Side-chain changes in a nanobody directed at a CBS domain-containing protein

The target was a CBS domain-containing protein from unclassified Candidatus Omnitrophota, or possibly one domain of it.

Target sequence: MKIKCPYCGHENIAGADHCDKCLHSFTQKDLPTPGKDKVQKLIMTETVSNFISKIPPIIVSPETSVQEVIDKMQALPMKGCVLICNSKKKLLGIASIRDILLKVAGIVDEKKRNTFPVKNILTPNPECLDKDAPLSFALHKMFIGRFRHVPVLDNGVPIGVVSTRDIIEYFNKKK

Starting nanobody (VHH) sequence: QVQLQESGGGLVQAGGSLRLSCAASGNTLSTNLMGWYRQAPGKEREFVAAIILGVLRLYADSVKGRFTISRDNAKNTVYLQMNSLKPEDTAVYYCASDPGFYWGQGTQVTVSS

Residues were numbered sequentially along each chain, not by an antibody convention. All structures and outcomes came from computation, and none was measured in the laboratory.

The site was a largely helical, nonpolar surface that included target V39, I43, L139, M142, F143, I144, I168 and F171, bordered by the loop arginines R146 and R148. In the starting model, binder L33, F47, A50, I52 and P99 surrounded target F143, while binder Y37 hydrogen-bonded to its backbone. The binder's CDR2 extended over target V39 and I43, and its CDR3 lay against target R148. Each round altered the working design, the best nanobody up to that point.

1. The first swap was L56→I, at a CDR2 leucine that rested on target I43. The variant scored below the starting design and was set aside. It could not be placed reliably on the target, so its contacts offered no explanation. Isoleucine branches nearer the backbone than leucine and may have suited this part of the loop less well.

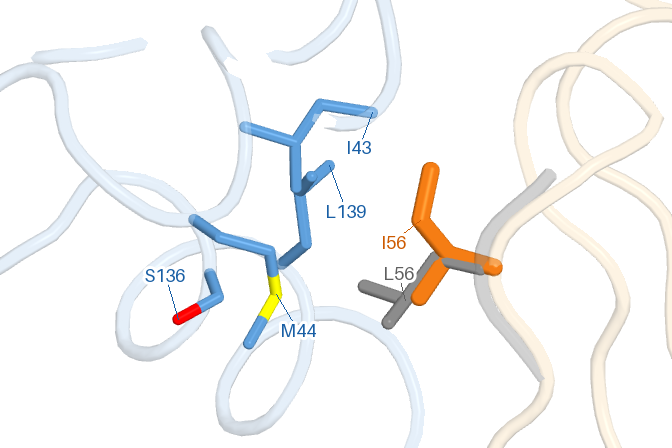
The L56→I swap, with the old side chain in gray, the new one in orange, and target I43, M44, S136 and L139 in blue. Throughout, dashed lines are the polar contacts of just the one model drawn; the text counts only contacts that most of the models share.

2. This round combined L56→Y, at the leucine touching target I43, with P99→V in CDR3, where proline met target M142, F143 and T164. The pair was predicted to strengthen binding, and both swaps entered the working design. Y56 reached target M44 as well as I43, while V99 kept target M142 and F143 and exchanged T164 for R146. Binder F101 also gained contact with target R98. The ring's longer reach or the release of proline's backbone constraint could have been responsible, but their effects were not separated.

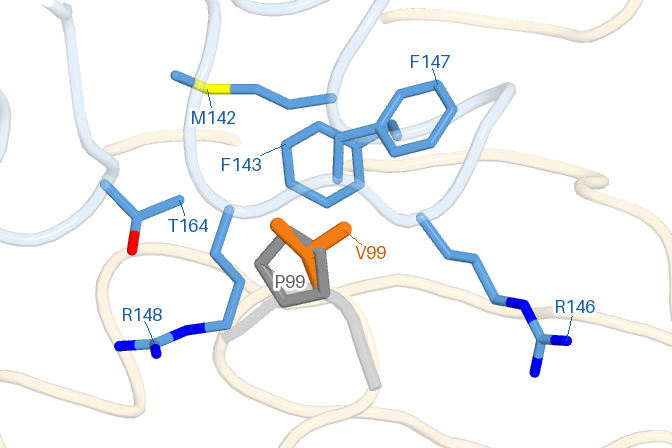
The P99→V swap among target M142, F143, R146, F147, R148 and T164.

3. In CDR2, L53→E replaced a leucine lying against target V39 and F171. The swap was expected to hurt and was not kept. The nanobody adopted a different pose, in which E53 only grazed target M78. Burying a carboxylate between nonpolar side chains is costly, which probably disfavored the original arrangement.

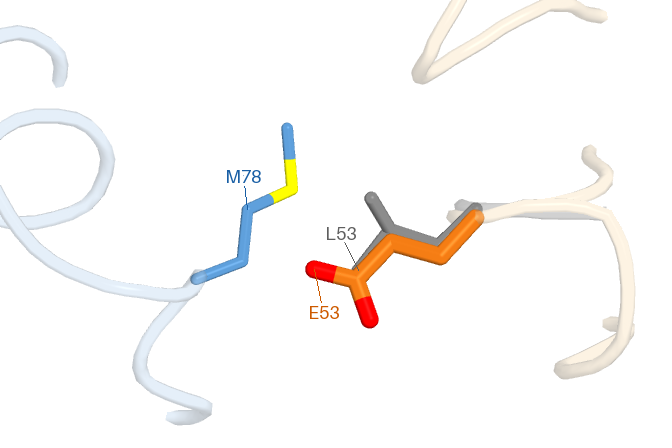
The L53→E swap near target M78.

4. The neighboring binder residue, I52, sat on target L139 and F143 and was changed by I52→T. This variant scored far below the working design, and no dependable pose emerged. Threonine retains the branch at the β-carbon but is smaller and carries a hydroxyl, which probably lacked a partner on this hydrophobic patch.

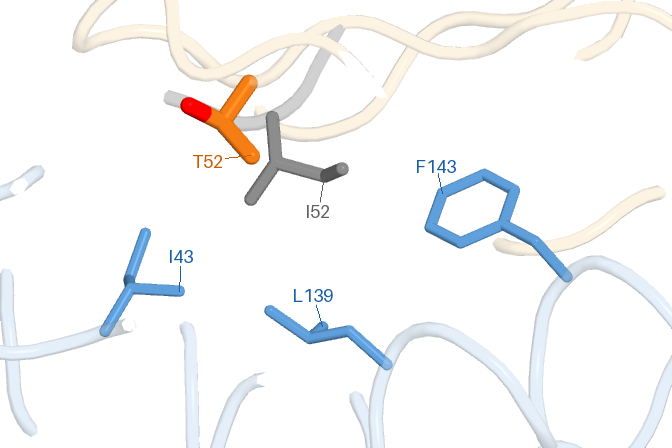
The I52→T swap with target I43, L139 and F143.

5. With I52→F, an aromatic ring replaced the same isoleucine against target L139 and F143. Binding was predicted to weaken, so isoleucine stayed. In a shifted pose, F52 touched target I43, L139, I167 and F171 but left F143. New contacts formed elsewhere, including binder L58 with target F143, although binder Y56 lost target M44. The ring appeared to fit only by displacing the nanobody, a cost that its wider contacts did not repay.

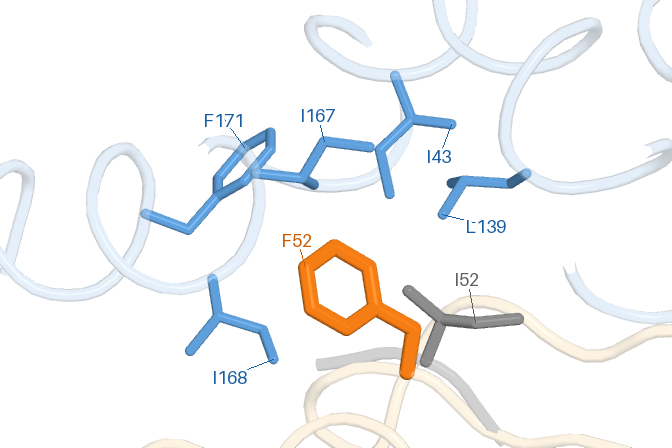
The I52→F swap with target I43, L139, I167, I168 and F171.

6. In CDR1, L29→F enlarged a residue that only brushed target I168 and N172. The variant scored about level with the working design, which remained unchanged. F29 lay against target T164, R165 and I168, and binder L53, L58 and V99 gained target I168, F143 and R148, respectively. These added contacts brought no evident benefit, suggesting that position 29 was peripheral.

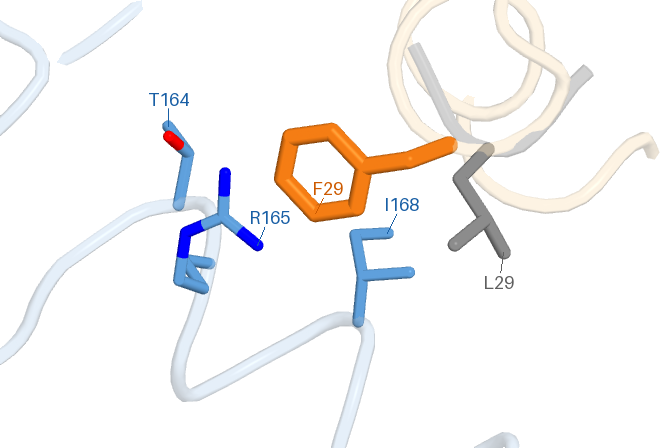
The L29→F swap beside target T164, R165 and I168.

7. The swap L29→Y placed a hydroxyl-bearing ring where leucine had lightly touched target I168 and N172. It was expected neither to help nor to hurt, and leucine was retained. The pose shifted, and Y29 settled against both target residues with a hydrogen bond to N172. Such a bond at the rim may have done little more than replace one to water.

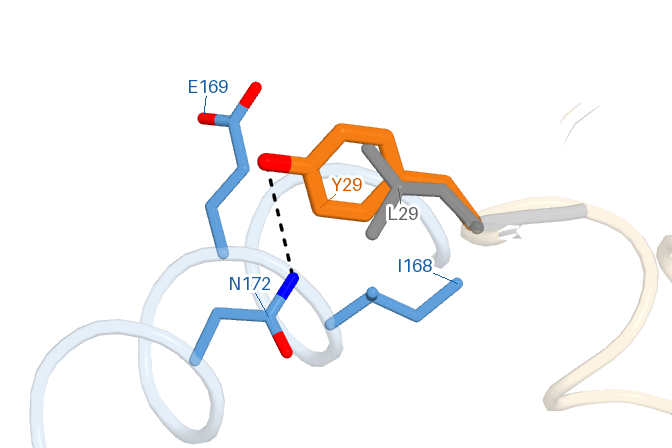
The L29→Y swap beside target I168, E169 and N172.

8. Returning to CDR2, I52→W put the largest side chain in place of the isoleucine on target L139 and F143. The result scored below the working design. The nanobody took up a different pose, with W52 against target M73, P77 and I97. As with phenylalanine, the likely difficulty was too much bulk for the original niche.

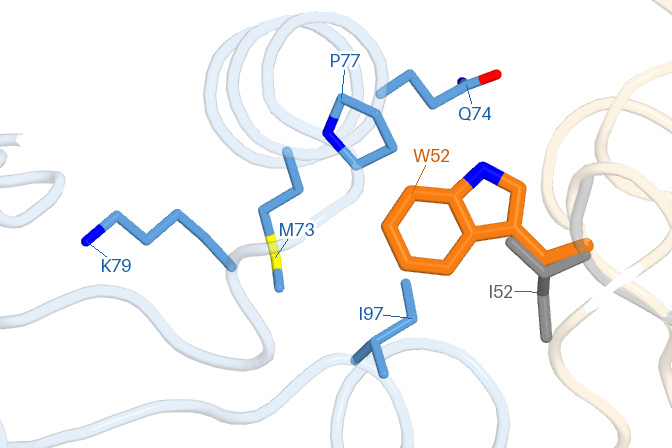
The I52→W swap with target M73, Q74, P77, K79 and I97.

9. Binder L33, in CDR1, contacted target F143, T164 and I168 before the swap L33→E. The change was predicted to weaken binding greatly, and the nanobody's position became uncertain. Glutamate presumably gave up leucine's hydrophobic packing while bringing an unpaired charge close to the center of the site.

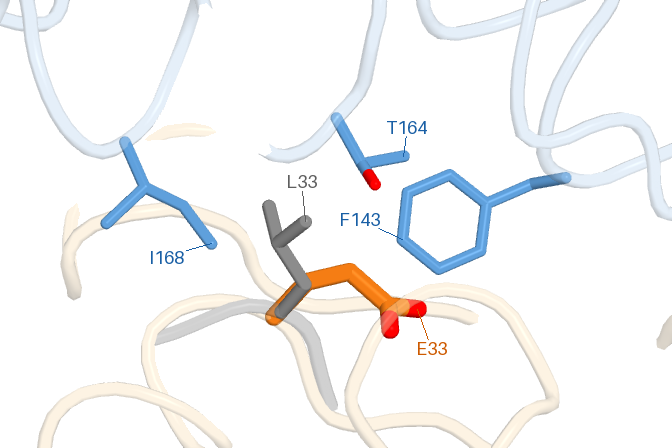
The L33→E swap with target F143, T164 and I168.

10. In I52→M, a flexible, unbranched chain replaced the isoleucine touching target L139 and F143. The variant scored far below the working design and yielded no trustworthy pose. Since methionine is also nonpolar, hydrophobicity alone seemed insufficient here. The compact, conformationally restricted shape of isoleucine probably mattered too.

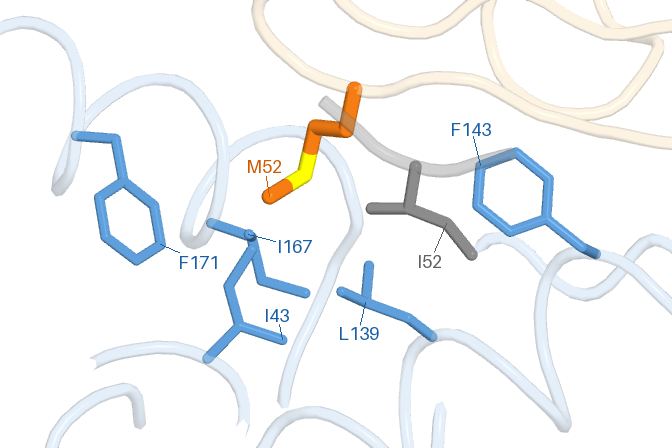
The I52→M swap with target I43, L139, F143, I167 and F171.

11. Farther along CDR2, L58→R altered a leucine that leaned on target H140. The swap was expected to hurt severely and was discarded. No reliable complex was available to show why, but a long, positively charged side chain may have been hard to accommodate beside the histidine and its nonpolar neighbors.

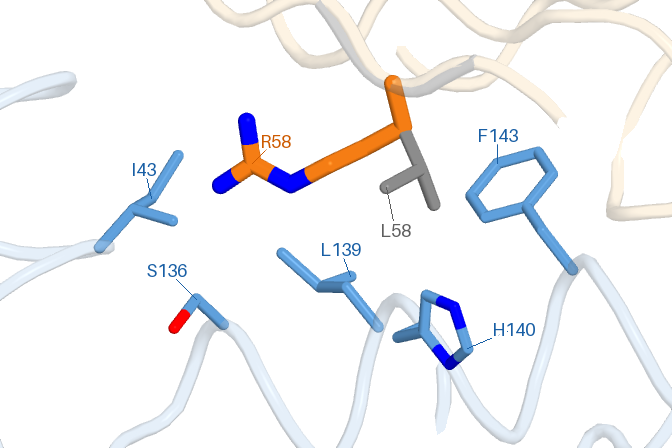
The L58→R swap with target I43, S136, L139, H140 and F143.

12. The swaps A50→V and I52→F were made together, at an alanine touching target F143 and the isoleucine touching target L139 and F143. The combination scored far below the working design, with no well-defined pose. Because I52→F alone had been less damaging, valine probably added to the penalty, at least in this pairing, perhaps by crowding target F143.

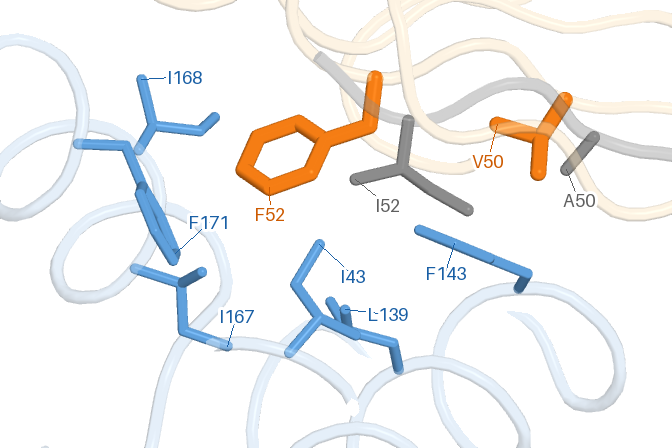
The A50→V and I52→F swaps with target I43, L139, F143, I167, I168 and F171.

13. The leucine on target H140 was next exchanged through L58→F. This swap was predicted to strengthen binding and joined Y56 and V99 in the working design. The pose shifted, F58 contacted both target H140 and F143, and binder Y56 gained a hydrogen bond to H140. A flat, uncharged ring plausibly complemented these target rings better than leucine or arginine could, and may also have helped position the tyrosine.

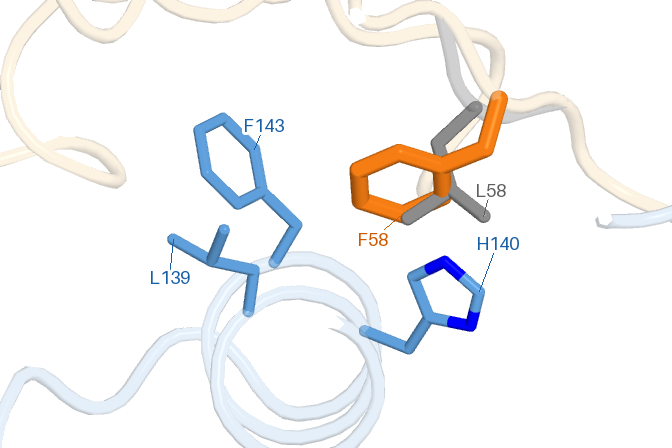
The L58→F swap beside target L139, H140 and F143.

14. The swap L33→G removed a side chain that now rested on target T164 and I168. A large loss of binding strength was predicted, and the variant had no credible placement. Glycine probably left a gap and loosened the backbone. Together with the glutamate result, this suggested that position 33 needed nonpolar bulk.

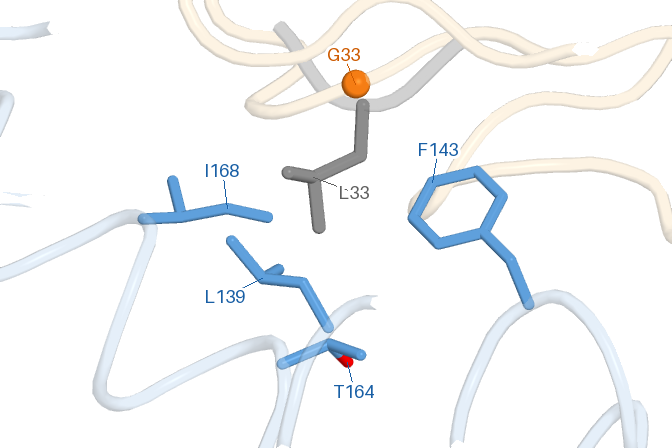
The L33→G swap with target L139, F143, T164 and I168.

15. In CDR3, F101→E substituted an acid for the ring lying against target R148. The variant scored above the working design and replaced it. E101 formed a salt bridge with that arginine, although binder W103 lost contact with target R146. Unlike the glutamates tried at binder positions 33 and 53, this one had a positive partner at hand, which likely accounted for the gain.

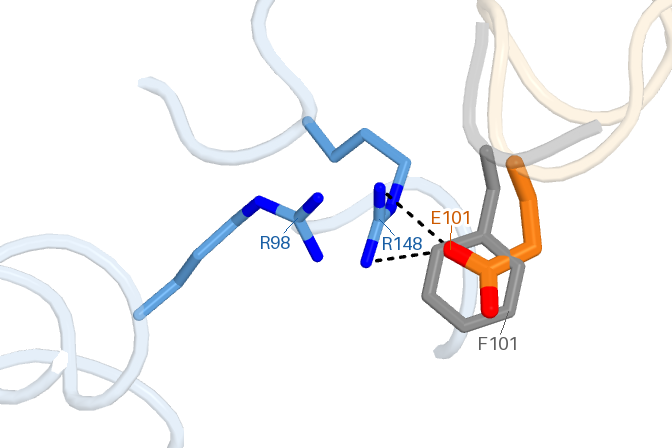
The F101→E swap with target R98 and R148.

16. This round paired L29→V, at the leucine skimming target I168 and N172, with A50→L, at the alanine against target F143. Together they were expected to hurt badly, and neither was kept. The pose could not be established. Crowding at position 50 seemed the likelier cause, given round 12 and the earlier tolerance of position 29, but neither swap was tested alone.

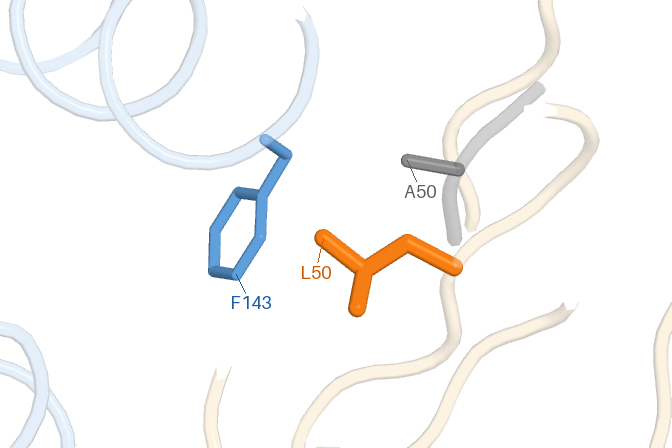
The A50→L swap beside target F143.

17. The swap I52→V shortened the isoleucine, which by then contacted target I43, L139 and F143. Predicted binding was essentially unchanged, and the working design kept isoleucine. V52 held target L139 and F143 but no longer reached I43, while binder W103 regained target R146. Valine closely resembles threonine in shape, so their contrasting outcomes supported a preference for a side chain both β-branched and nonpolar.

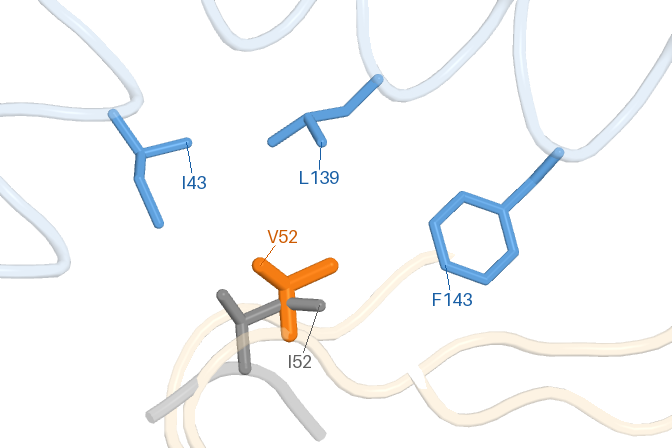
The I52→V swap with target I43, L139 and F143.

18. The adjacent swaps I52→F and L53→P replaced the isoleucine on target I43, L139 and F143 and the leucine on target V39 and F171. The pair scored below the working design and was dropped. In a shifted pose, F52 touched target L139, F143, I167, I168 and F171, and P53 met target F171 and N172. Binder V55 lost target V39, while binder Y56 traded target M44 and S136 for V39 and F171. The ring's bulk, proline's rigidity or both may have moved CDR2 from its preferred seat.

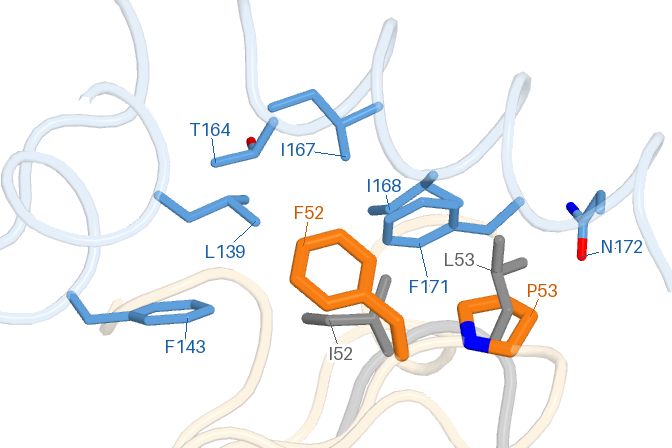
The I52→F and L53→P swaps with target L139, F143, T164, I167, I168, F171 and N172.

The best design overall was the one reached in round 15, carrying L56→Y, L58→F, P99→V and F101→E. It scored far above the starting nanobody, and its interface was modelled with confidence.

Final sequence: QVQLQESGGGLVQAGGSLRLSCAASGNTLSTNLMGWYRQAPGKEREFVAAIILGVYRFYADSVKGRFTISRDNAKNTVYLQMNSLKPEDTAVYYCASDVGEYWGQGTQVTVSS

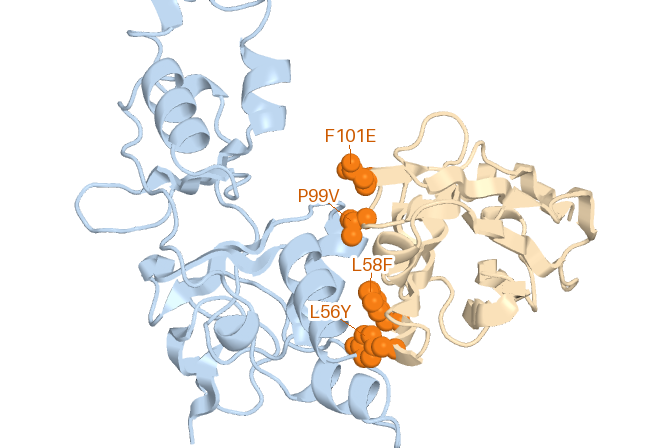
The whole final complex, with the target in pale blue, the binder in pale orange, and the side chains that differ from the start as orange spheres.

Taken together, the predictions favored a close-fitting, nonpolar enclosure for target F143. This called for leucine at binder position 33, isoleucine or valine at 52, and probably a residue as small as alanine at 50, although larger ones were tried only in pairs. Binder Y37 and F47 contributed from the framework and were never varied. Around this core, the models favored phenylalanine at 58, against target H140 and F143, and leucine at 53, against target V39 and F171. Binder Y56 and V99 were favored as a pair, with the tyrosine ultimately spanning target I43, M44, S136 and H140. At the basic edge of the site, glutamate at binder position 101 complemented target R148.

The predictions argued against glutamate at binder positions 33 and 53, arginine at 58, removal of the side chain at 33, and polar, flexible or aromatic replacements at 52. Rings at position 29 added contacts without any expected gain. The modelled preference was thus for preserving the shape of the hydrophobic core, extending aromatic contact beside target H140, and introducing charge only where the target offered an opposite one.